Minibinder variants against a DUF2384 domain-containing protein

A tyrosine on one of the target's helices was the most distinctive residue of this site, with several side chains of the starting binder gathered around it. The target was a DUF2384 domain-containing protein from Bacteroidota, and the binder was a helical minibinder of 65 residues.

Target sequence: MADGLIQEIRDKWLQIIAFVEERFDKKPDLNAILFLIGVRELGELRDTPFSKEEKVHLMHIATCKILSYSGYYEHVGSDQNGWPAWENIIPLPNLGYLEQENLMRQHIVEYFEYEEIIQFH

Starting binder sequence: MTLKEYLETLTDDELKDTLARMRLQFIWFQKPSPEAADKAYKESEKYVESLSREELIEAIEELKS

Co-folded model of the target and the binder:
Amino acid sequence: MADGLIQEIRDKWLQIIAFVEERFDKKPDLNAILFLIGVRELGELRDTPFSKEEKVHLMHIATCKILSYSGYYEHVGSDQNGWPAWENIIPLPNLGYLEQENLMRQHIVEYFEYEEIIQFH
Amino acid sequence: MTLKEYLETLTDDELKDTLARMRLQFIWFQKPSPEAADKAYKESEKYVESLSREELIEAIEELKS
């Protein structure tokens, strides 16, 4: 049972990577996927590139959105710039680098499923 | 090839980028607000820019351990 779920998440993660790579002609890292999710959550048409500060904020927005599935964050409206605002409800776990990646990959798979972004095989 | 052997093939700029991206993961994961994340990122960029090549390699190895 656990091995089957782990394999399913891994297979879906690889499909997400392939999907993004096909569209951007480059294999994304985790930061890049979170940035793209953040841009999608913002929904704003943009004439100019995002600043470094804005990119970090978009990655944080994405993190809040996907971790909300497990209760860590709650959407509380919009900030003064109209960007999604989130409140931390449950303390974030102290995880190492690889443990963070595993947790985030699982939640990103859920995002792509819930939002119906791709058809998983 | 060991992680250290791989890192020793990178330029100083590539090492800085690698460490900055790894530290950014901790920032968007751990900081509870965009204001806290922005502050931490700015401090992290200054910190990474201050490190010698040897210090960059050691920092990357520590995060991966």
């Amino acid at each position: 049972m656990a091995d089957g779920l782990i394999q399913e998440i891994r297979d879906k993660w690889l499909q997400i990577i392939a999907f993004v790579e096909e569209r951007f002609d480059k294999k994304p890292d985790l930061n890049a996927i979170l940035f793209l999710i953040g841009v999608r959550e913002l929904g704003e048409l943009r004439d100019t590139p995002f600043s470094k500060e804005e990119k970090v904020h978009l990655m944080h927005i994405a993190t809040c959105k996907i971790l909300s599935y497990s209760g860590y964050y709650e959407h509380v409206g919009s900030d003064q710039n109209g960007w999604p605002a989130w409140e931390n409800i449950i303390p974030l776990p102290n995880l190492g680098y690889l443990e963070q990646e595993n947790l985030m990959r699982q939640h990103i798979v859920e995002y792509f499923e819930y939002e119906e972004i791709i058809q998983f095989h | 090839m060991t992680l250290k052997e791989y890192l020793e093939t990178l330029t100083d700029d590539e090492l800085k980028d690698t460490l900055a991206r790894m530290r950014l993961q901790f920032i968007w994961f751990q900081k509870p607000s965009p204001e806290a994340a922005d502050k931490a990122y700015k401090e992290s960029e200054k910190y990474v820019e201050s490190l010698s090549r040897e210090e960059l390699i050691e920092a990357i190895e520590e995060l991966k351990s």

Every effect reported here rested on a structure prediction model's score for the interface, so structures and outcomes alike were computed, not measured.

In the starting model, binder helix 2 reached target Y97 through M22, Q25 and F26. On the same helix, R21 met target D29 and N31, while W28 and F29 lay among largely nonpolar target side chains. Binder helix 3 ran along target K52, E53, V56 and H57. Each variant was made from the best design so far and compared with it.

R21→F, in binder helix 2, was inferior to the starting design by the score and was not kept. The arginine had formed a salt bridge with target D29 and a backbone hydrogen bond with target N31, whereas the variant could not be placed reliably on the target. Phenylalanine cannot pair with a carboxylate, so the lost salt bridge was a likely cause.

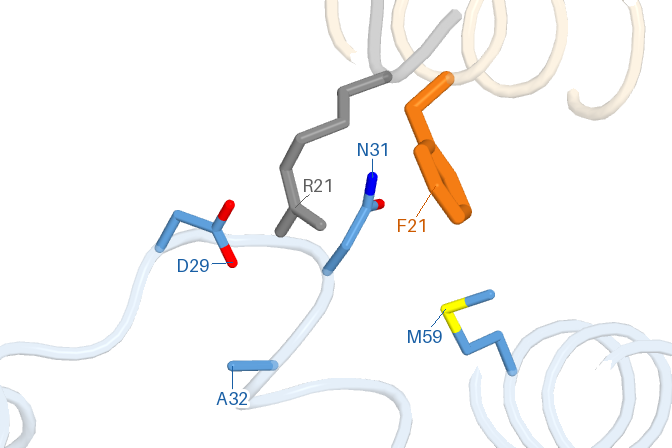
Binder R21→F beside target D29, N31 and M59, with the old side chain in gray, the new one in orange and target residues in blue. Throughout, dashed lines are the polar contacts of just the one model drawn; the text counts only contacts that most of the models share.

With L24→V + A37→V + E45→F, predicted affinity decreased sharply, and the starting design stayed. Binder L24 had rested against target N31 and M59, while in helix 3, A37 had grazed target V56 and H60 and E45 had paired with target K52. The model found no dependable arrangement for the variant. Shorter reach, crowding and a lost charge pair were all possible causes.

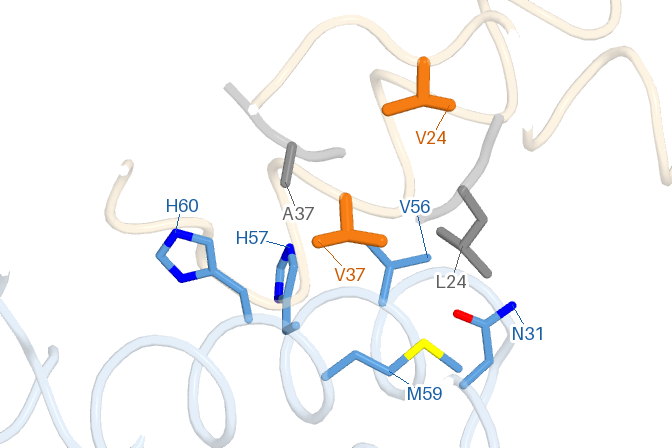
Binder L24→V + A37→V, laid onto the earlier design's pose, near target N31, V56, M59 and H60.

L24→G + D38→I was far superior by the score and became the best design so far. Glycine gave up the leucine's contacts with target N31 and M59. In helix 3, binder D38 had held a negative charge close to target E53, whereas isoleucine lay against both E53 and V56. Replacing repulsion with nonpolar contact was the likelier source of the gain, although neither mutation was tested alone.

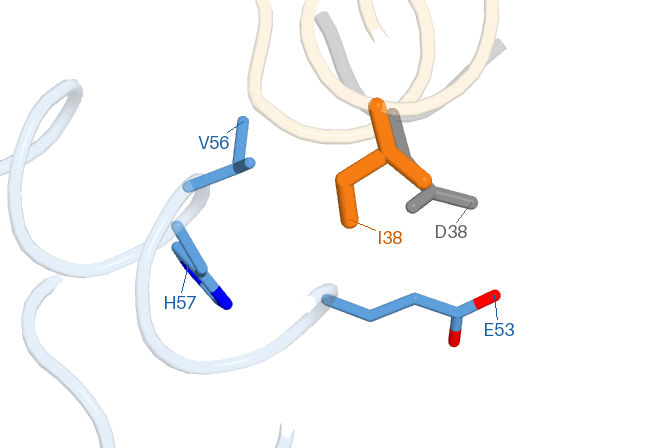
Binder D38→I beside target E53, V56 and H57.

P34→L + I38→K, both in helix 3, brought a large decrease in predicted affinity and was dropped. Leucine kept the proline's contact with target H57 and added H60. Lysine formed a salt bridge with target E53 but lost the contact with V56, and binder R21 and Q25 lost hydrogen bonds to target N31 and Y97, respectively. Nonpolar contact at position 38 may have mattered more than a charge pair, or the proline may have shaped the start of the helix.

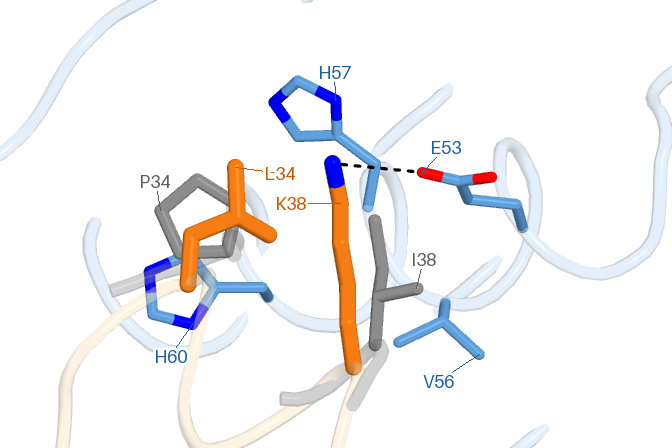
Binder P34→L + I38→K beside target E53, V56, H57 and H60.

W28→L, in helix 2, increased predicted affinity and was carried forward. The tryptophan had hydrogen-bonded to target N31 and touched N31, V56 and M59. Leucine sat against target M59 and H60, and binder Q25 regained a hydrogen bond to target Q100, though some other contacts lapsed. The smaller side chain perhaps let the helix settle more comfortably against the target.

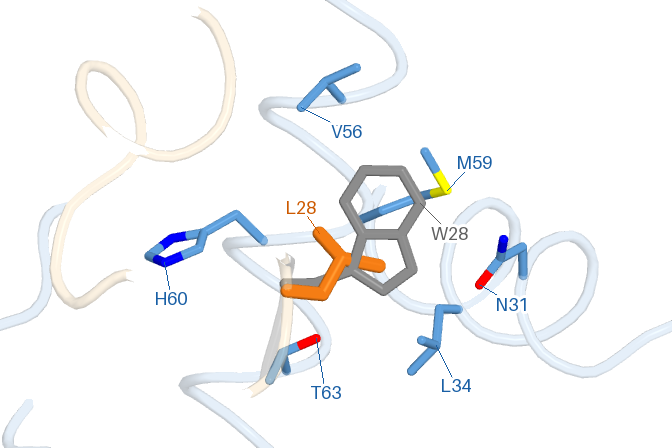
Binder W28→L among target N31, V56, M59 and H60.

The variant G24→L + F26→T + L63→M was superior by the score and took over as the best design so far. The restored L24 covered target N31, V56 and M59. At binder position 26, a ring lying against target Y97 and Q100 gave way to a hydrogen bond with Q100. In helix 4, M63 settled against target Y97, which the leucine had only brushed. Any of these could have helped, and their shares could not be separated.

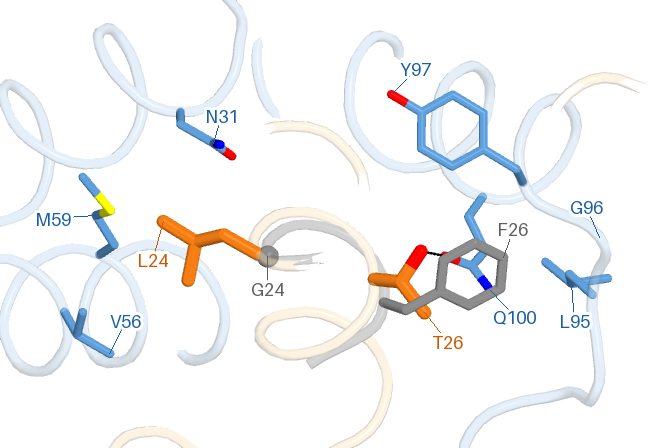
Binder G24→L + F26→T with target N31, V56, M59, Y97 and Q100.

K64→T, in helix 4, left predicted affinity essentially unchanged, and the lysine stayed. Both side chains made only glancing contact with target Y97 and L98, so there was apparently little to gain or lose.

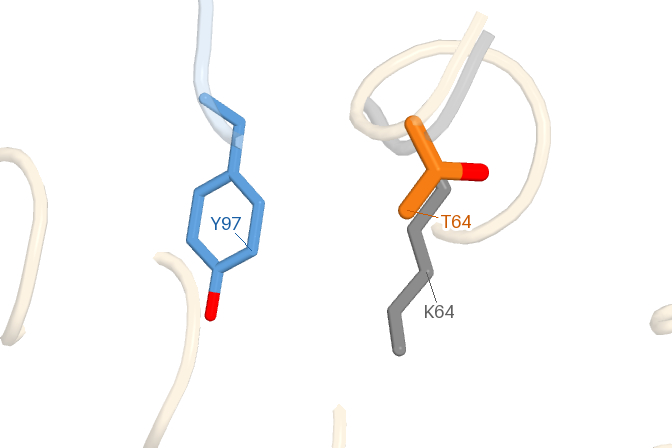
Binder K64→T near target Y97.

T26→N was about level by the score and was not adopted. Asparagine hydrogen-bonded to target Q100 as threonine had, suggesting that either small polar residue could serve. A backbone hydrogen bond from binder K31 to target Y73 disappeared at no evident cost.

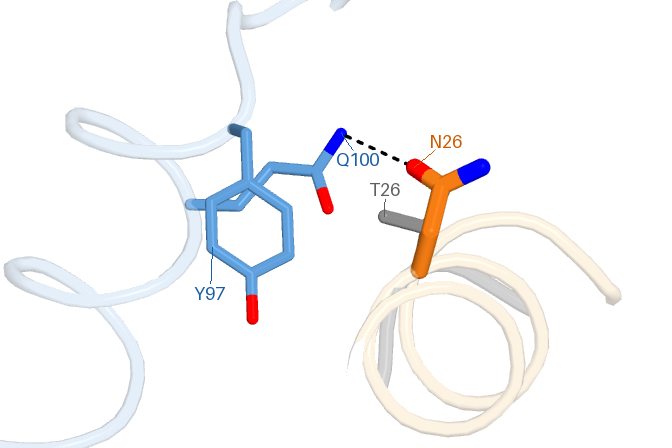
Binder T26→N beside target Y97 and Q100.

After S33→L, in the loop between helices 2 and 3, predicted affinity stayed about the same, so serine was retained. Both residues merely skimmed target H60. Although a few contacts shifted elsewhere, the added nonpolar bulk seemed to find little surface to cover.

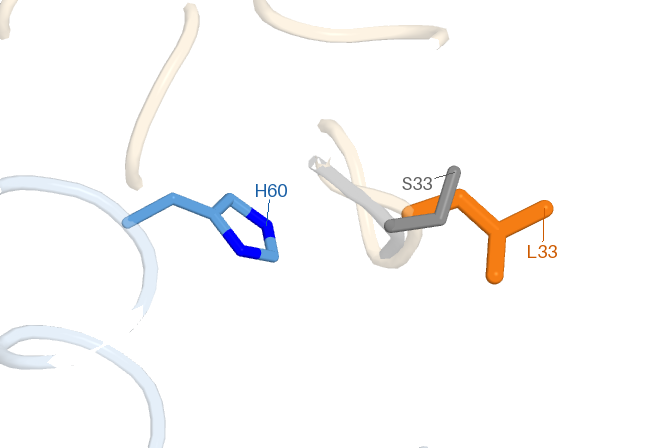
Binder S33→L near target H60.

L24→T + L28→K was far inferior by the score and was discarded. The two leucines had together covered target N31, V56, M59 and H60, and without them the model gave no trustworthy placement of the binder. A short polar residue and a charged one probably suited this largely nonpolar patch poorly, since burying a charge without a partner is costly.

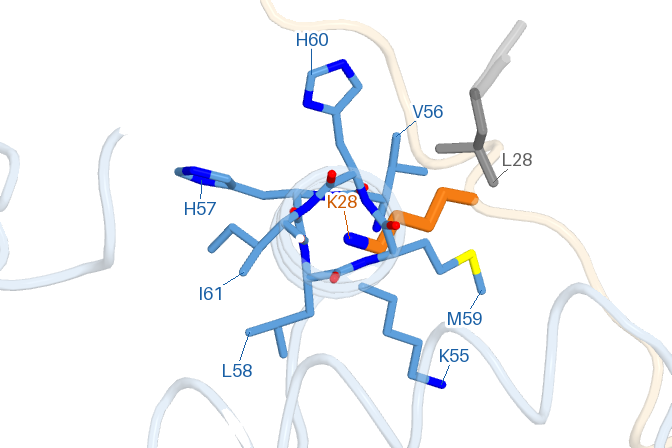
Binder L28→K, laid onto the earlier design's pose, near target V56, M59 and H60.

With L28→F + M63→V, predicted affinity decreased, and neither mutation was kept. Phenylalanine added target L34, V56 and T63 to the leucine's contacts, and valine still touched target Y97. However, binder L24 lost its contact with target M59, and binder F29 lost target L67. The ring may have displaced its neighbors, though the shorter side chain at position 63 could also have contributed.

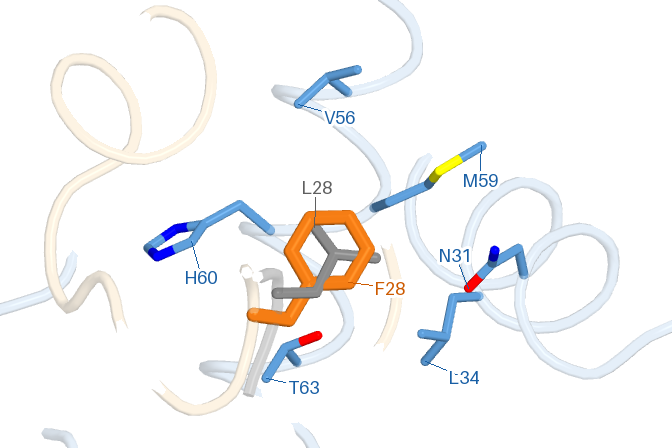
Binder L28→F among target L34, V56, M59, H60 and T63.

L28→W on its own was inferior by the score, so leucine remained. Tryptophan recovered its hydrogen bond to target N31 and reached beyond M59 and H60 to L34, V56, T63 and M104. Meanwhile binder L24 came away from target V56 and M59, and binder T26 lost its hydrogen bond to target Q100. Leucine had now outranked tryptophan in two backgrounds, suggesting that a large ring here made its contacts at the expense of the overall fit.

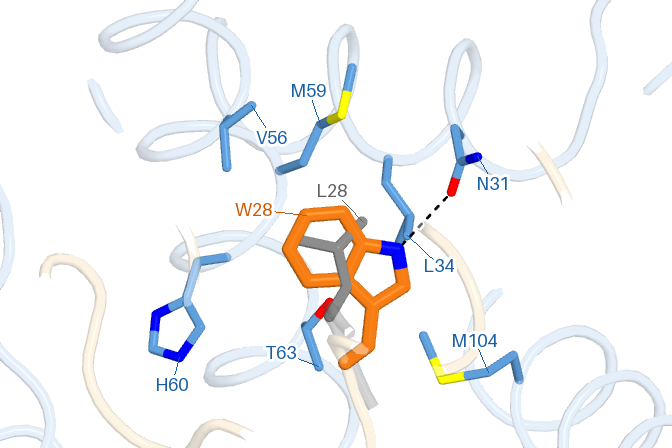
Binder L28→W among target N31, L34, M59, H60 and M104.

L19→A, in helix 2, made no appreciable difference to predicted affinity and was left behind. Neither residue had a lasting contact with the target. Binder M63 lost its contact with target Y97, which hinted that this contact was dispensable.

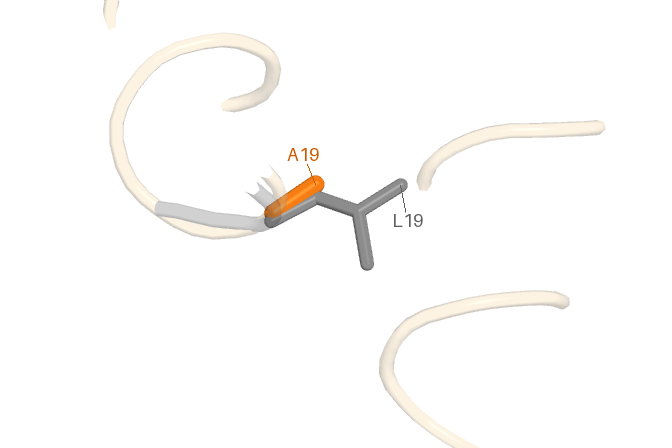
Binder L19→A, with no target residue close enough to be drawn.

Y41→F, in helix 3, was comparable by the score, and tyrosine was kept. Phenylalanine preserved the contact with target V56 and also touched K52. The ring apparently supplied what the position offered, with little help from the hydroxyl.

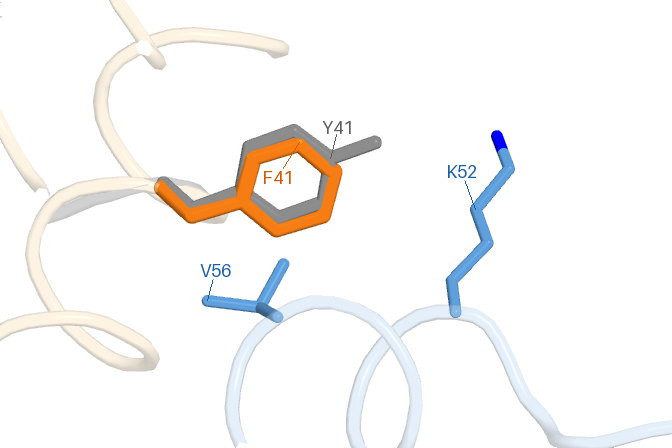
Binder Y41→F beside target K52 and V56.

R21→H + L24→Y + K31→A decreased predicted affinity and was not carried forward. Histidine made a hydrogen bond to target D29 in place of the salt bridge and lost the backbone bond to N31. Tyrosine only grazed target N31 and V56, where leucine had lain against both and against M59. In the loop, alanine kept the backbone hydrogen bonds to target H60 and Y73, so the changes at 21 and 24 were the more likely causes.

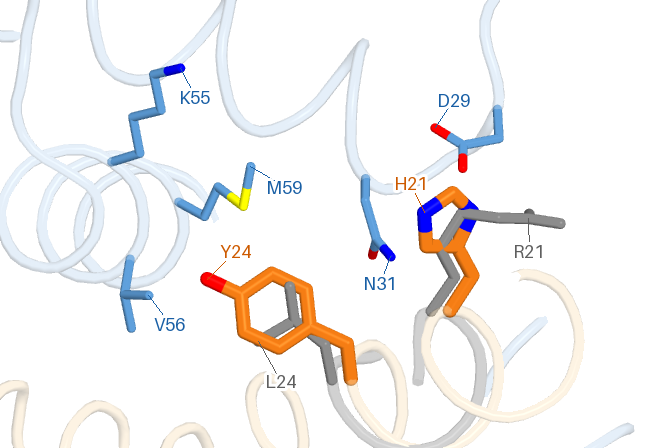
Binder R21→H + L24→Y near target D29, N31, V56 and M59.

With T26→V, predicted affinity held roughly steady, and threonine stayed. Valine, similar in shape but lacking the hydroxyl, traded the hydrogen bond to target Q100 for nonpolar contact with Y97 and Q100. That bond therefore seemed replaceable.

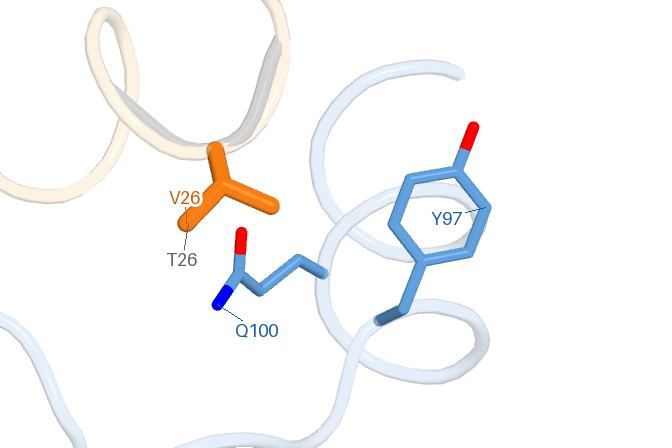
Binder T26→V beside target Y97 and Q100.

The best design overall was the one produced by G24→L + F26→T + L63→M. It differed from the start by F26→T + W28→L + D38→I + L63→M, was far superior to it by the score, and had a confidently predicted interface.

Final binder sequence: MTLKEYLETLTDDELKDTLARMRLQTILFQKPSPEAAIKAYKESEKYVESLSREELIEAIEEMKS

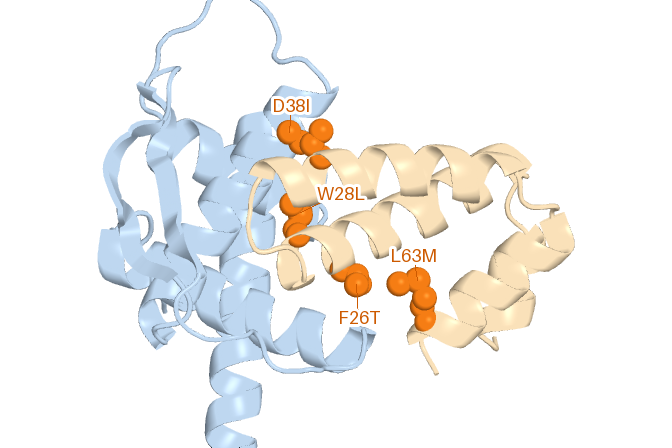
The whole final complex, with the target in pale blue, the binder in pale orange and the side chains that differ from the start as orange spheres.

Taken together, the predictions favored medium-sized aliphatic side chains over target V56, M59 and H60: leucine at binder positions 24 and 28, and isoleucine at 38, where the binder also met target E53. Of these, only position 28 was tested alone. They also favored arginine at binder position 21, opposite target D29. The best design further held F29 in the hollow around target L67, L92, L95 and M104, M22 and Q25 against target Y97, and K42 and E45 in salt bridges with target E53 and K52, though none of these was varied singly. Binder position 26 accepted threonine, asparagine or valine, position 41 accepted tyrosine or phenylalanine, and positions 19, 33 and 64 were indifferent to the mutations tried.

The predictions argued against tryptophan at binder position 28 and against giving up the arginine at 21. With less certainty, because the mutations came in combinations, they also disfavored phenylalanine or lysine at 28, a charge of either sign at 38, and valine, threonine or tyrosine at 24. In these models, a side chain that fitted alongside its neighbors tended to do better than one that simply touched more of the target.